# Reading a minibinder's interface with an EAL domain protein

The binder covers a surface of helices, strands and loops on an EAL domain-containing protein from Bacillaceae, where nonpolar side chains lie among charged ones. It is a minibinder of 94 residues with three helices. All structures and binding effects here are computed predictions rather than laboratory measurements.

Target sequence: MVSIRKRRIFMSFSNESEMYGIHHSFQPIWNIAKSTIYGYESFTRNNPGLNGEKVYSIVREHNHLYQHDIYSIEKAIEAFPFLKSHFLFTSIFPSTLFHETFPRFLNELIKKFPELIGRLVLQLDETNEGEHRRDLSDIKNTINTLQELGIFVAITNVGKGINSLKKMTEIKPSIVKLSSYLSLNLNTSEQKQKVVSLLVDYCTEEGIVLIMEGIKSSIDLSYLKKLKVTLGQGDLLGRPSWSLS

Starting binder: DEEELEELLKELIKFVGSIGARAMVVETDPDPDNEEAAEMFEELHSNVVDFMKGGGTIEERKKRIKELLEEARKVEEEVKKKDLERKRRRRRRR

Structure prediction before any mutation:
């Protein structure tokens, strides 16, 4: 039985579209070779009076991570007006992905928003997973099942550590996002340029969509284009915005 | 019969998802000739969405899904062709 204290916190966050102060901002992901928008990444924002990390910590402590995640995903889709023509990227925790009711949630979501078929990308957010990690073969199998529903999976922060490269090669996700570490001062680092070039070649061969994050300078953007990176996002190309009109 | 309709719907969604996965990769290519494949997928997607929001008898809906599956096959052929052309262009530059 949930304690009175836990129940108050849960009731504060459960039921209303504005209960958590959950709003979404969207950041464009550009095709930098064509100068066209490819899609958008949604960012979940909390009530101004609540610290996002504090809200997240409370949700995790009370084992409601799943409910928060599926609510955030649904609200991002509701707020996003371009699913017919653009990809929408939303974050998801692996624990949500493997939750026993997640397939039912997805089936209901597709019925409500059939536009998401072939347009929704779930970005694996592995922050705060601790030392408990999912079997990579289970992740790969789940990705394949989601693709049969027209839902895609991305991994992020690729190129910042050896574990991200291992995940990319073993899981073979639909999309990879390269860490902003690789875009920062790319123009002055031959080592970073070689790494990006190798990742572009690998993703092209494997049919994996590659997106560069954290593009801040026009010089680094110029080098990314020379290295044949075609998709990018970052403050240079547009900050997250509350309005898409 | 409803059971056949549900199986056809599953097949349609799976097929559209598979085409979308390949289209996702093709749409990253800077070559403007890929716009036709992207437009074909966008049209297919719109038709599938309209179907899923619409109604009709079981027989009308089964007929419509079969039409959409045929449209999907044509889109798949075009998207597949563009994906192969993309791969060949990247290999030549090595």

Every mutation is in the binder. Each variant is built on the running best, initially the starting design, and compared with it.

## Variant 1

Problem: What do Ile13Tyr in helix 1 and Arg86His in helix 3 do?

Solution: Predicted affinity decreases. Tyr13 keeps isoleucine's contacts with target Ile117 and Leu149, but His86 loses arginine's hydrogen bond to the target's Thr204 backbone. Binder Lys14 and Thr28 also lose interactions. Either mutation could be responsible.

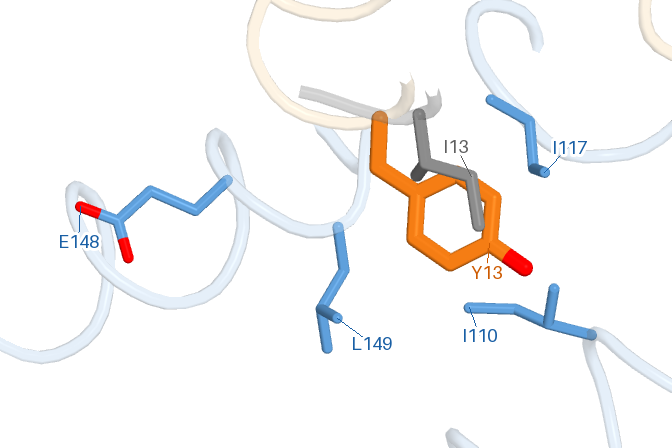
Ile13Tyr (old side chain gray, new orange) with target Ile110, Ile117, Glu148 and Leu149 (blue). In every panel, a dashed line is a polar contact in that particular model; the text follows the consensus of the predictions, so the two can differ.

## Variant 2

Problem: How does Ile13Phe fare with Arg94Pro at the binder's end?

Solution: The variant is predicted to bind worse. Phe13 adds target Ile110 to its contacts, and Pro94 gives up only a marginal one. However, binder Lys14 loses its salt bridge and Met52 leaves target Ile117, so the ring may disturb its neighbors.

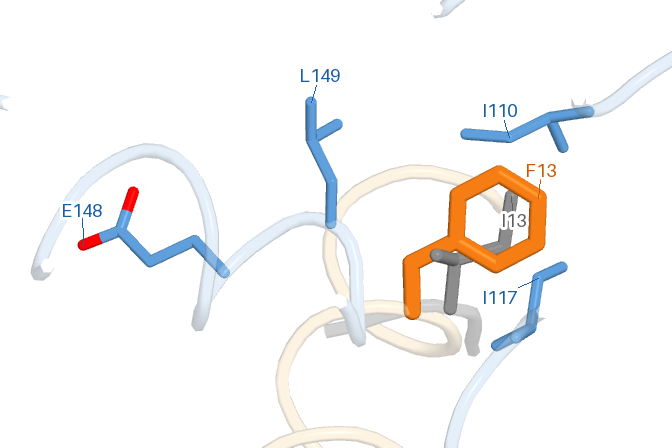
Ile13Phe with target Ile110, Ile117, Glu148 and Leu149.

## Variant 3

Problem: What follows from Phe41Val in helix 2 and Arg91Lys in helix 3?

Solution: Predicted affinity is essentially unchanged, so the running best stays. Val41 loses a light touch on target Gly118 and Arg119, and Lys91 drops the salt bridge to target Glu205. Neither interaction appears essential.

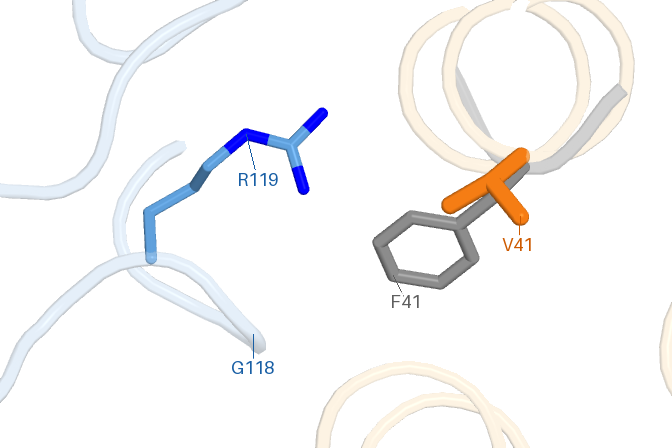
Phe41Val with target Gly118 and Arg119.

## Variant 4

Problem: Does Glu27Asp, a shorter acid in helix 1, change anything?

Solution: The variant is predicted to bind about as well. Both residues hydrogen-bond to target Asn31 through their backbone, which plausibly makes side-chain length unimportant to that bond.

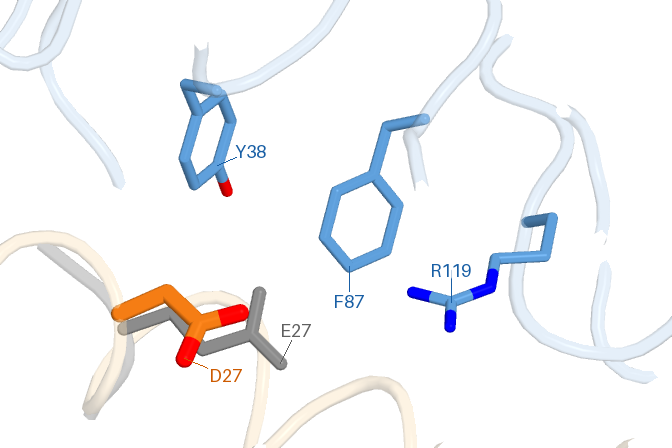
Glu27Asp with target Tyr38, Phe87 and Arg119.

## Variant 5

Problem: What is the effect of Lys14His in helix 1 with Arg86Leu?

Solution: Affinity is expected to hold steady. His14 gives up lysine's salt bridge and backbone hydrogen bond with target Glu148, while Leu86 leaves target Thr204. These polar links seem dispensable, perhaps because water competes for them.

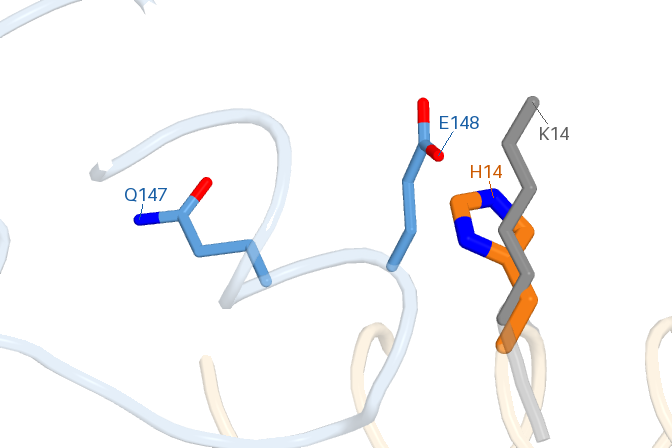
Lys14His with target Gln147 and Glu148.

## Variant 6

Problem: How do Pro30Ala, in the loop after helix 1, and Val49Phe, in helix 2, fare?

Solution: They are predicted to destabilize the complex greatly. Phe49 retains target Pro114 and Glu115 and reaches Lys84, but binder Lys14 and Lys53 lose their salt bridges. Ala30, like proline, only grazes the target. Crowding by the ring or a loosened loop could be the cause.

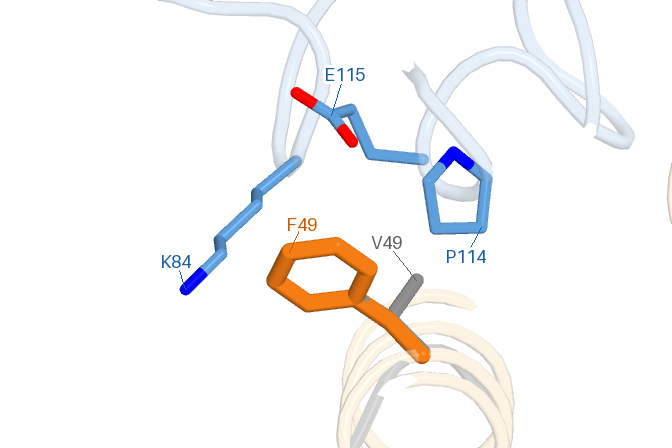
Val49Phe with target Lys84, Pro114 and Glu115.

## Variant 7

Problem: What does Lys14Arg do alone?

Solution: Predicted affinity stays level. Arg14 rests against target Glu148 without lysine's salt bridge or backbone hydrogen bond, again suggesting that they contribute little.

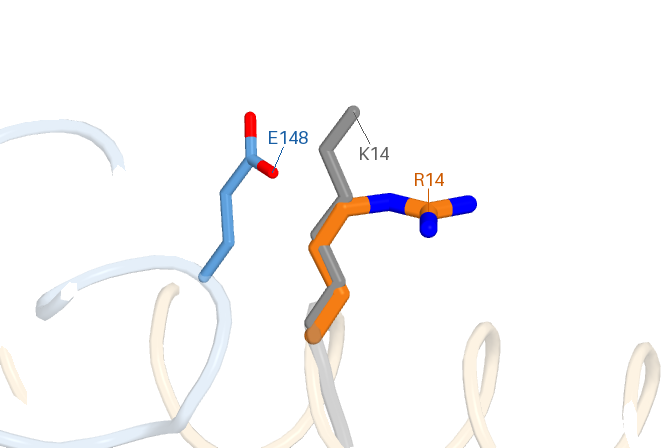
Lys14Arg with target Glu148.

## Variant 8

Problem: What happens with Pro30Leu and Val49Ala?

Solution: The pair is expected to reduce affinity. Ala49 still meets target Pro114 and Glu115, with less nonpolar surface to bury, and Leu30 just brushes target Ala33. As in variant 6, the binder's proline and valine change together, so their effects cannot be separated.

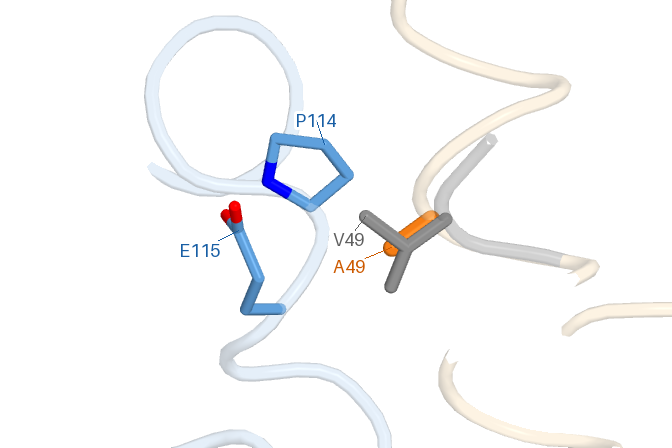
Val49Ala with target Pro114 and Glu115.

## Variant 9

Problem: How does the binder respond to Ala21Thr in helix 1 with Arg86Lys?

Solution: It is predicted to bind worse. Thr21 keeps alanine's contact with target Phe152, Lys86 loses the hydrogen bond to target Thr204, and binder Thr28 leaves target Val209. Since variant 5 tolerates losing that bond, suspicion falls on threonine, which is polar and suits helices poorly.

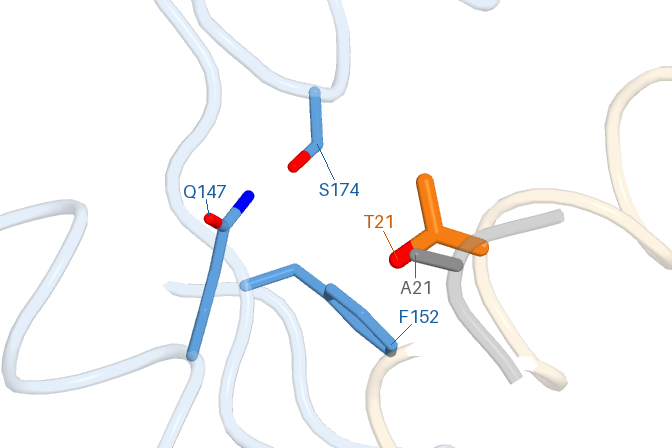
Ala21Thr with target Gln147, Phe152 and Ser174.

## Variant 10

Problem: What comes of Arg94Trp?

Solution: No real change in affinity is predicted. Arginine only skims target Asp201, and tryptophan finds no lasting partner, so its large ring probably goes unused.

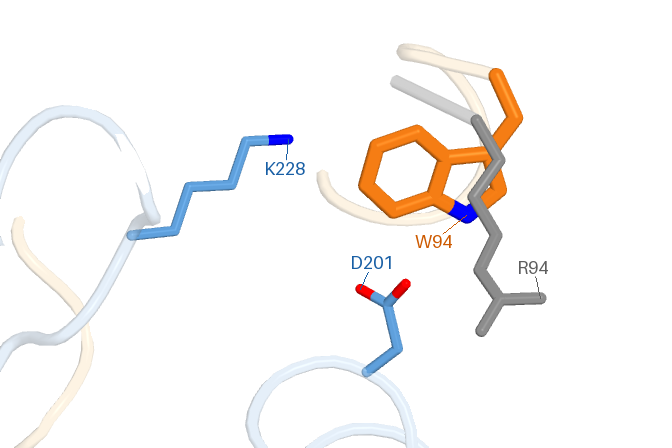
Arg94Trp with target Asp201 and Lys228.

## Variant 11

Problem: What do Ile13Arg and, in helix 2, Glu42Tyr do together?

Solution: Predicted affinity decreases. Arg13 loses isoleucine's close fit against target Ile117 and Leu149, while position 42 trades target Ser85 for Arg119. A charge likely suits that nonpolar patch poorly, though Tyr42 may share the blame.

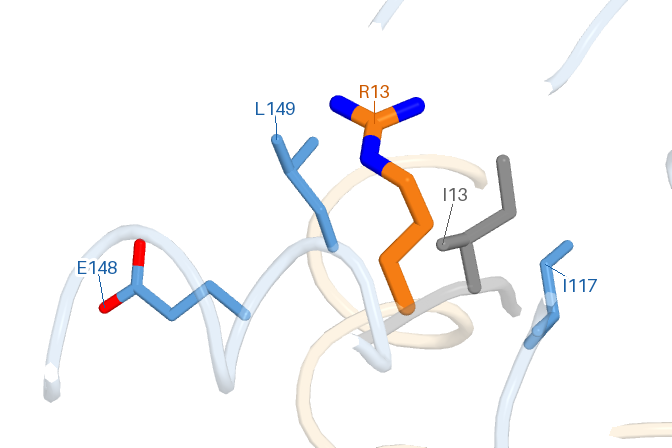
Ile13Arg with target Ile117, Glu148 and Leu149.

## Variant 12

Problem: How do Glu42Phe and His45Phe, both in helix 2, fare?

Solution: The variant is predicted to bind far worse. Phe45 stays in contact but cannot make histidine's hydrogen bonds to the target backbone at Glu115 and Ile117. Phe42 shifts from target Ser85 to Arg119, and helix 1 loses contacts too. Leaving backbone groups unpaired is a plausible cost, although neither mutation is tested alone.

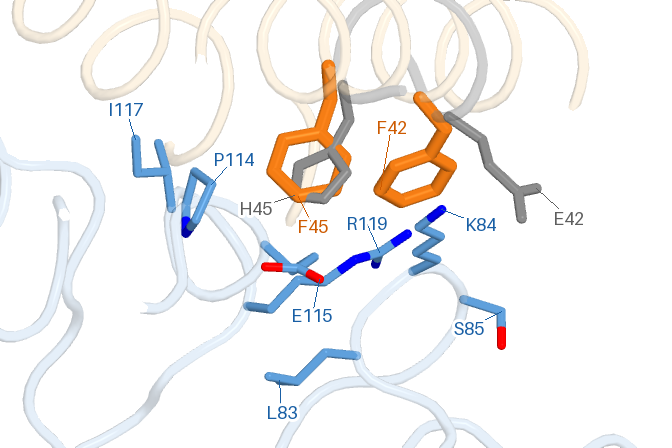
His45Phe and Glu42Phe with target Lys84, Ser85, Glu115, Ile117 and Arg119.

## Variant 13

Problem: Does Arg94Lys make a difference?

Solution: The complex is predicted to be about as stable. A faint contact with target Asp201 gives way to one with Glu205, consistent with a loosely held chain end.

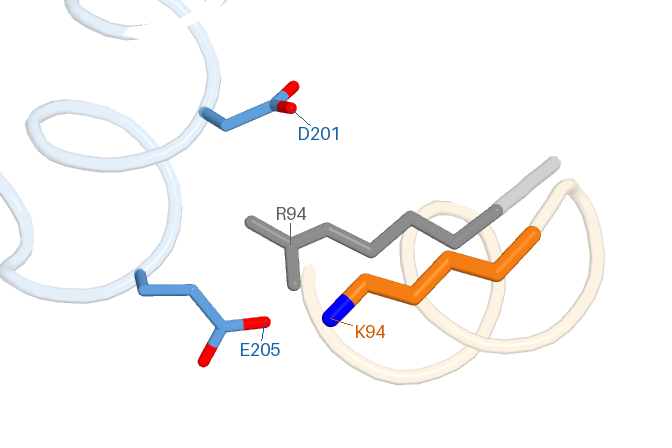
Arg94Lys with target Asp201 and Glu205.

## Variant 14

Problem: What results from Ser18Asn in helix 1 and Arg90Tyr in helix 3?

Solution: Predicted affinity increases, and this variant becomes the running best. Asn18 hydrogen-bonds to target Gln147, where serine has no stable partner. Arg90 lies against target Thr204 alone, whereas Tyr90 also meets Val200, Asp201 and Lys228 and hydrogen-bonds to Asp201. A ring with a polar tip seems suited to this mixed surface, but either mutation may supply the gain. Binder Glu27 also gains contacts with target Tyr38 and Phe87, and binder Arg94 forms a salt bridge to target Glu205.

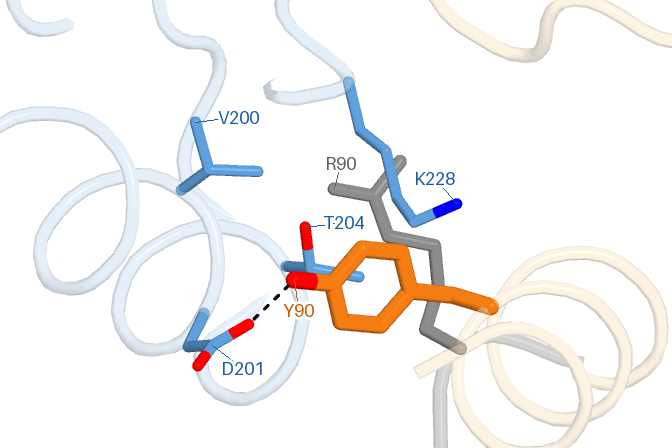
Arg90Tyr with target Val200, Asp201, Thr204 and Lys228.

## Variant 15

Problem: What does the charge reversal Arg93Glu in helix 3 do?

Solution: Affinity is expected to stay much the same. Glutamate could attract target Lys228 but, like arginine, hardly reaches it. Binder Arg94 loses its salt bridge without evident cost.

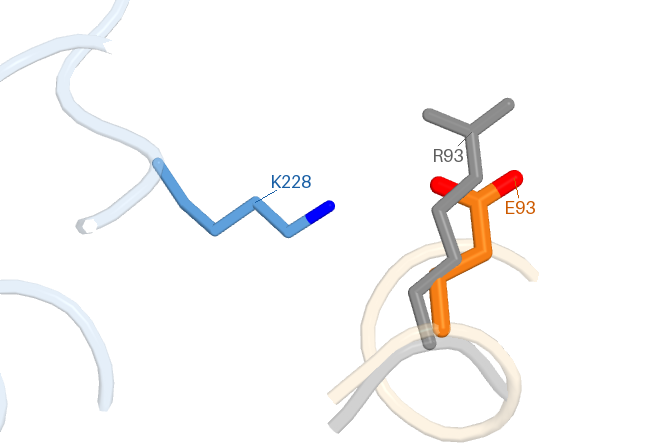
Arg93Glu with target Lys228.

## Variant 16

Problem: What is the effect of Ala21Leu?

Solution: It is predicted to stabilize the complex and is carried forward into the running best. Alanine touches only target Phe152, while leucine also reaches Ser174 and Ile175. Nearby binder Met24 gains side-chain contacts with target Tyr38, Phe89 and Val121. Leucine, longer than threonine, nonpolar and comfortable in helices, probably fills spare room.

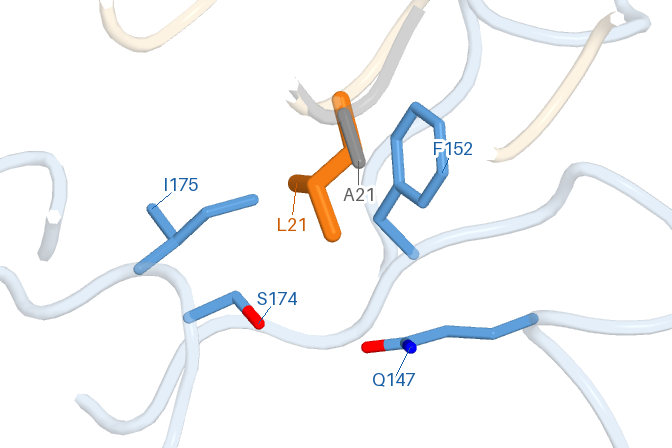
Ala21Leu with target Gln147, Phe152, Ser174 and Ile175.

## Variant 17

Problem: How does Glu27Val fare with Glu35Gln in helix 2?

Solution: These mutations are expected to reduce affinity. Val27 keeps the backbone bond to target Asn31 and adds one to Lys34, but leaves Phe87. Gln35 loses a slight contact with target Lys34. Binder Met24 parts from target Phe89 and Val121, suggesting that branched valine unsettles helix 1, though the pairing leaves this uncertain.

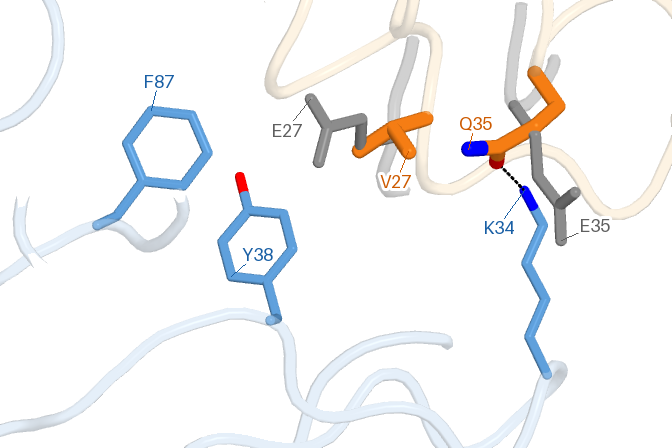
Glu27Val and Glu35Gln with target Lys34, Tyr38 and Phe87.

## Variant 18

Problem: What does Thr28Val, replacing a hydroxyl with a methyl in helix 1, do?

Solution: Predicted affinity decreases sharply. Val28 keeps target Leu231 and gains Tyr38, but loses Val209 and its backbone hydrogen bond to Thr230. Binder Leu21 and Met24 lose interactions too, including Met24's backbone bond to target Tyr38. The hydroxyl may help shape this end of the helix so that its backbone meets the target.

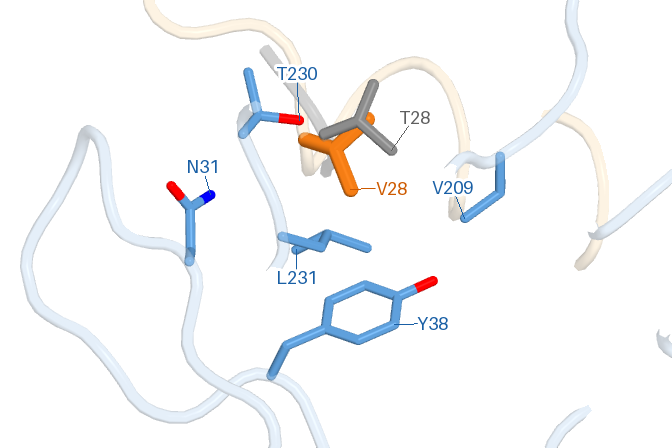
Thr28Val with target Asn31, Tyr38, Val209, Thr230 and Leu231.

## What this target wants from a binder

The best design overall is variant 16, carrying Ser18Asn, Ala21Leu and Arg90Tyr. It is predicted to bind far better than the start, with a confidently modelled interface.

Final binder: DEEELEELLKELIKFVGNIGLRAMVVETDPDPDNEEAAEMFEELHSNVVDFMKGGGTIEERKKRIKELLEEARKVEEEVKKKDLERKRRYRRRR

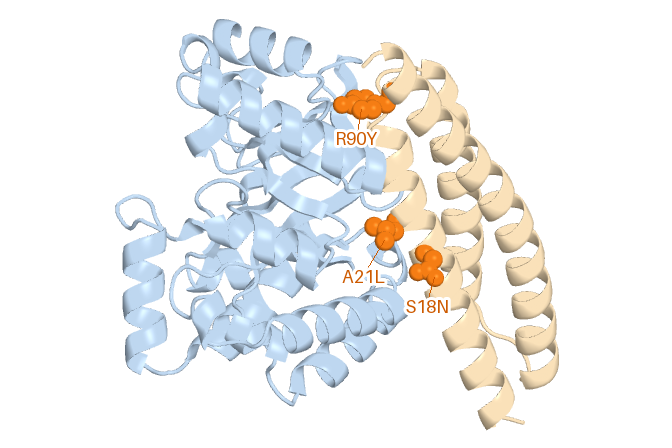
The final complex, with the target pale blue, the binder pale orange and side chains that differ from the start as orange spheres.

The predictions favor nonpolar side chains along binder helix 1: Leu21 and the never-mutated Met24 against the target patch around Phe152 and Ile175, and Ile13 against target Ile117 and Leu149. At the helix's end, they favor keeping Thr28 and an acid at position 27.

In binder helix 2, they favor His45 for bonding to the target backbone, with Glu42 and Val49 retained, as well as Pro30 in the preceding loop. Tyr90 suits the mixed surface around target Asp201 and is favored together with Asn18. All these preferences rest on paired mutations.

The clearest substitution to avoid is valine at binder position 28. Paired results also argue against rings or a positive charge at 13, threonine at 21, valine at 27 and aromatic replacements at 42, 45 and 49. Changes at binder positions 14, 91, 93 and 94 mostly leave predicted affinity level, so close fit and hydrogen bonds involving the backbone around the nonpolar patches appear to matter more than peripheral charge pairs.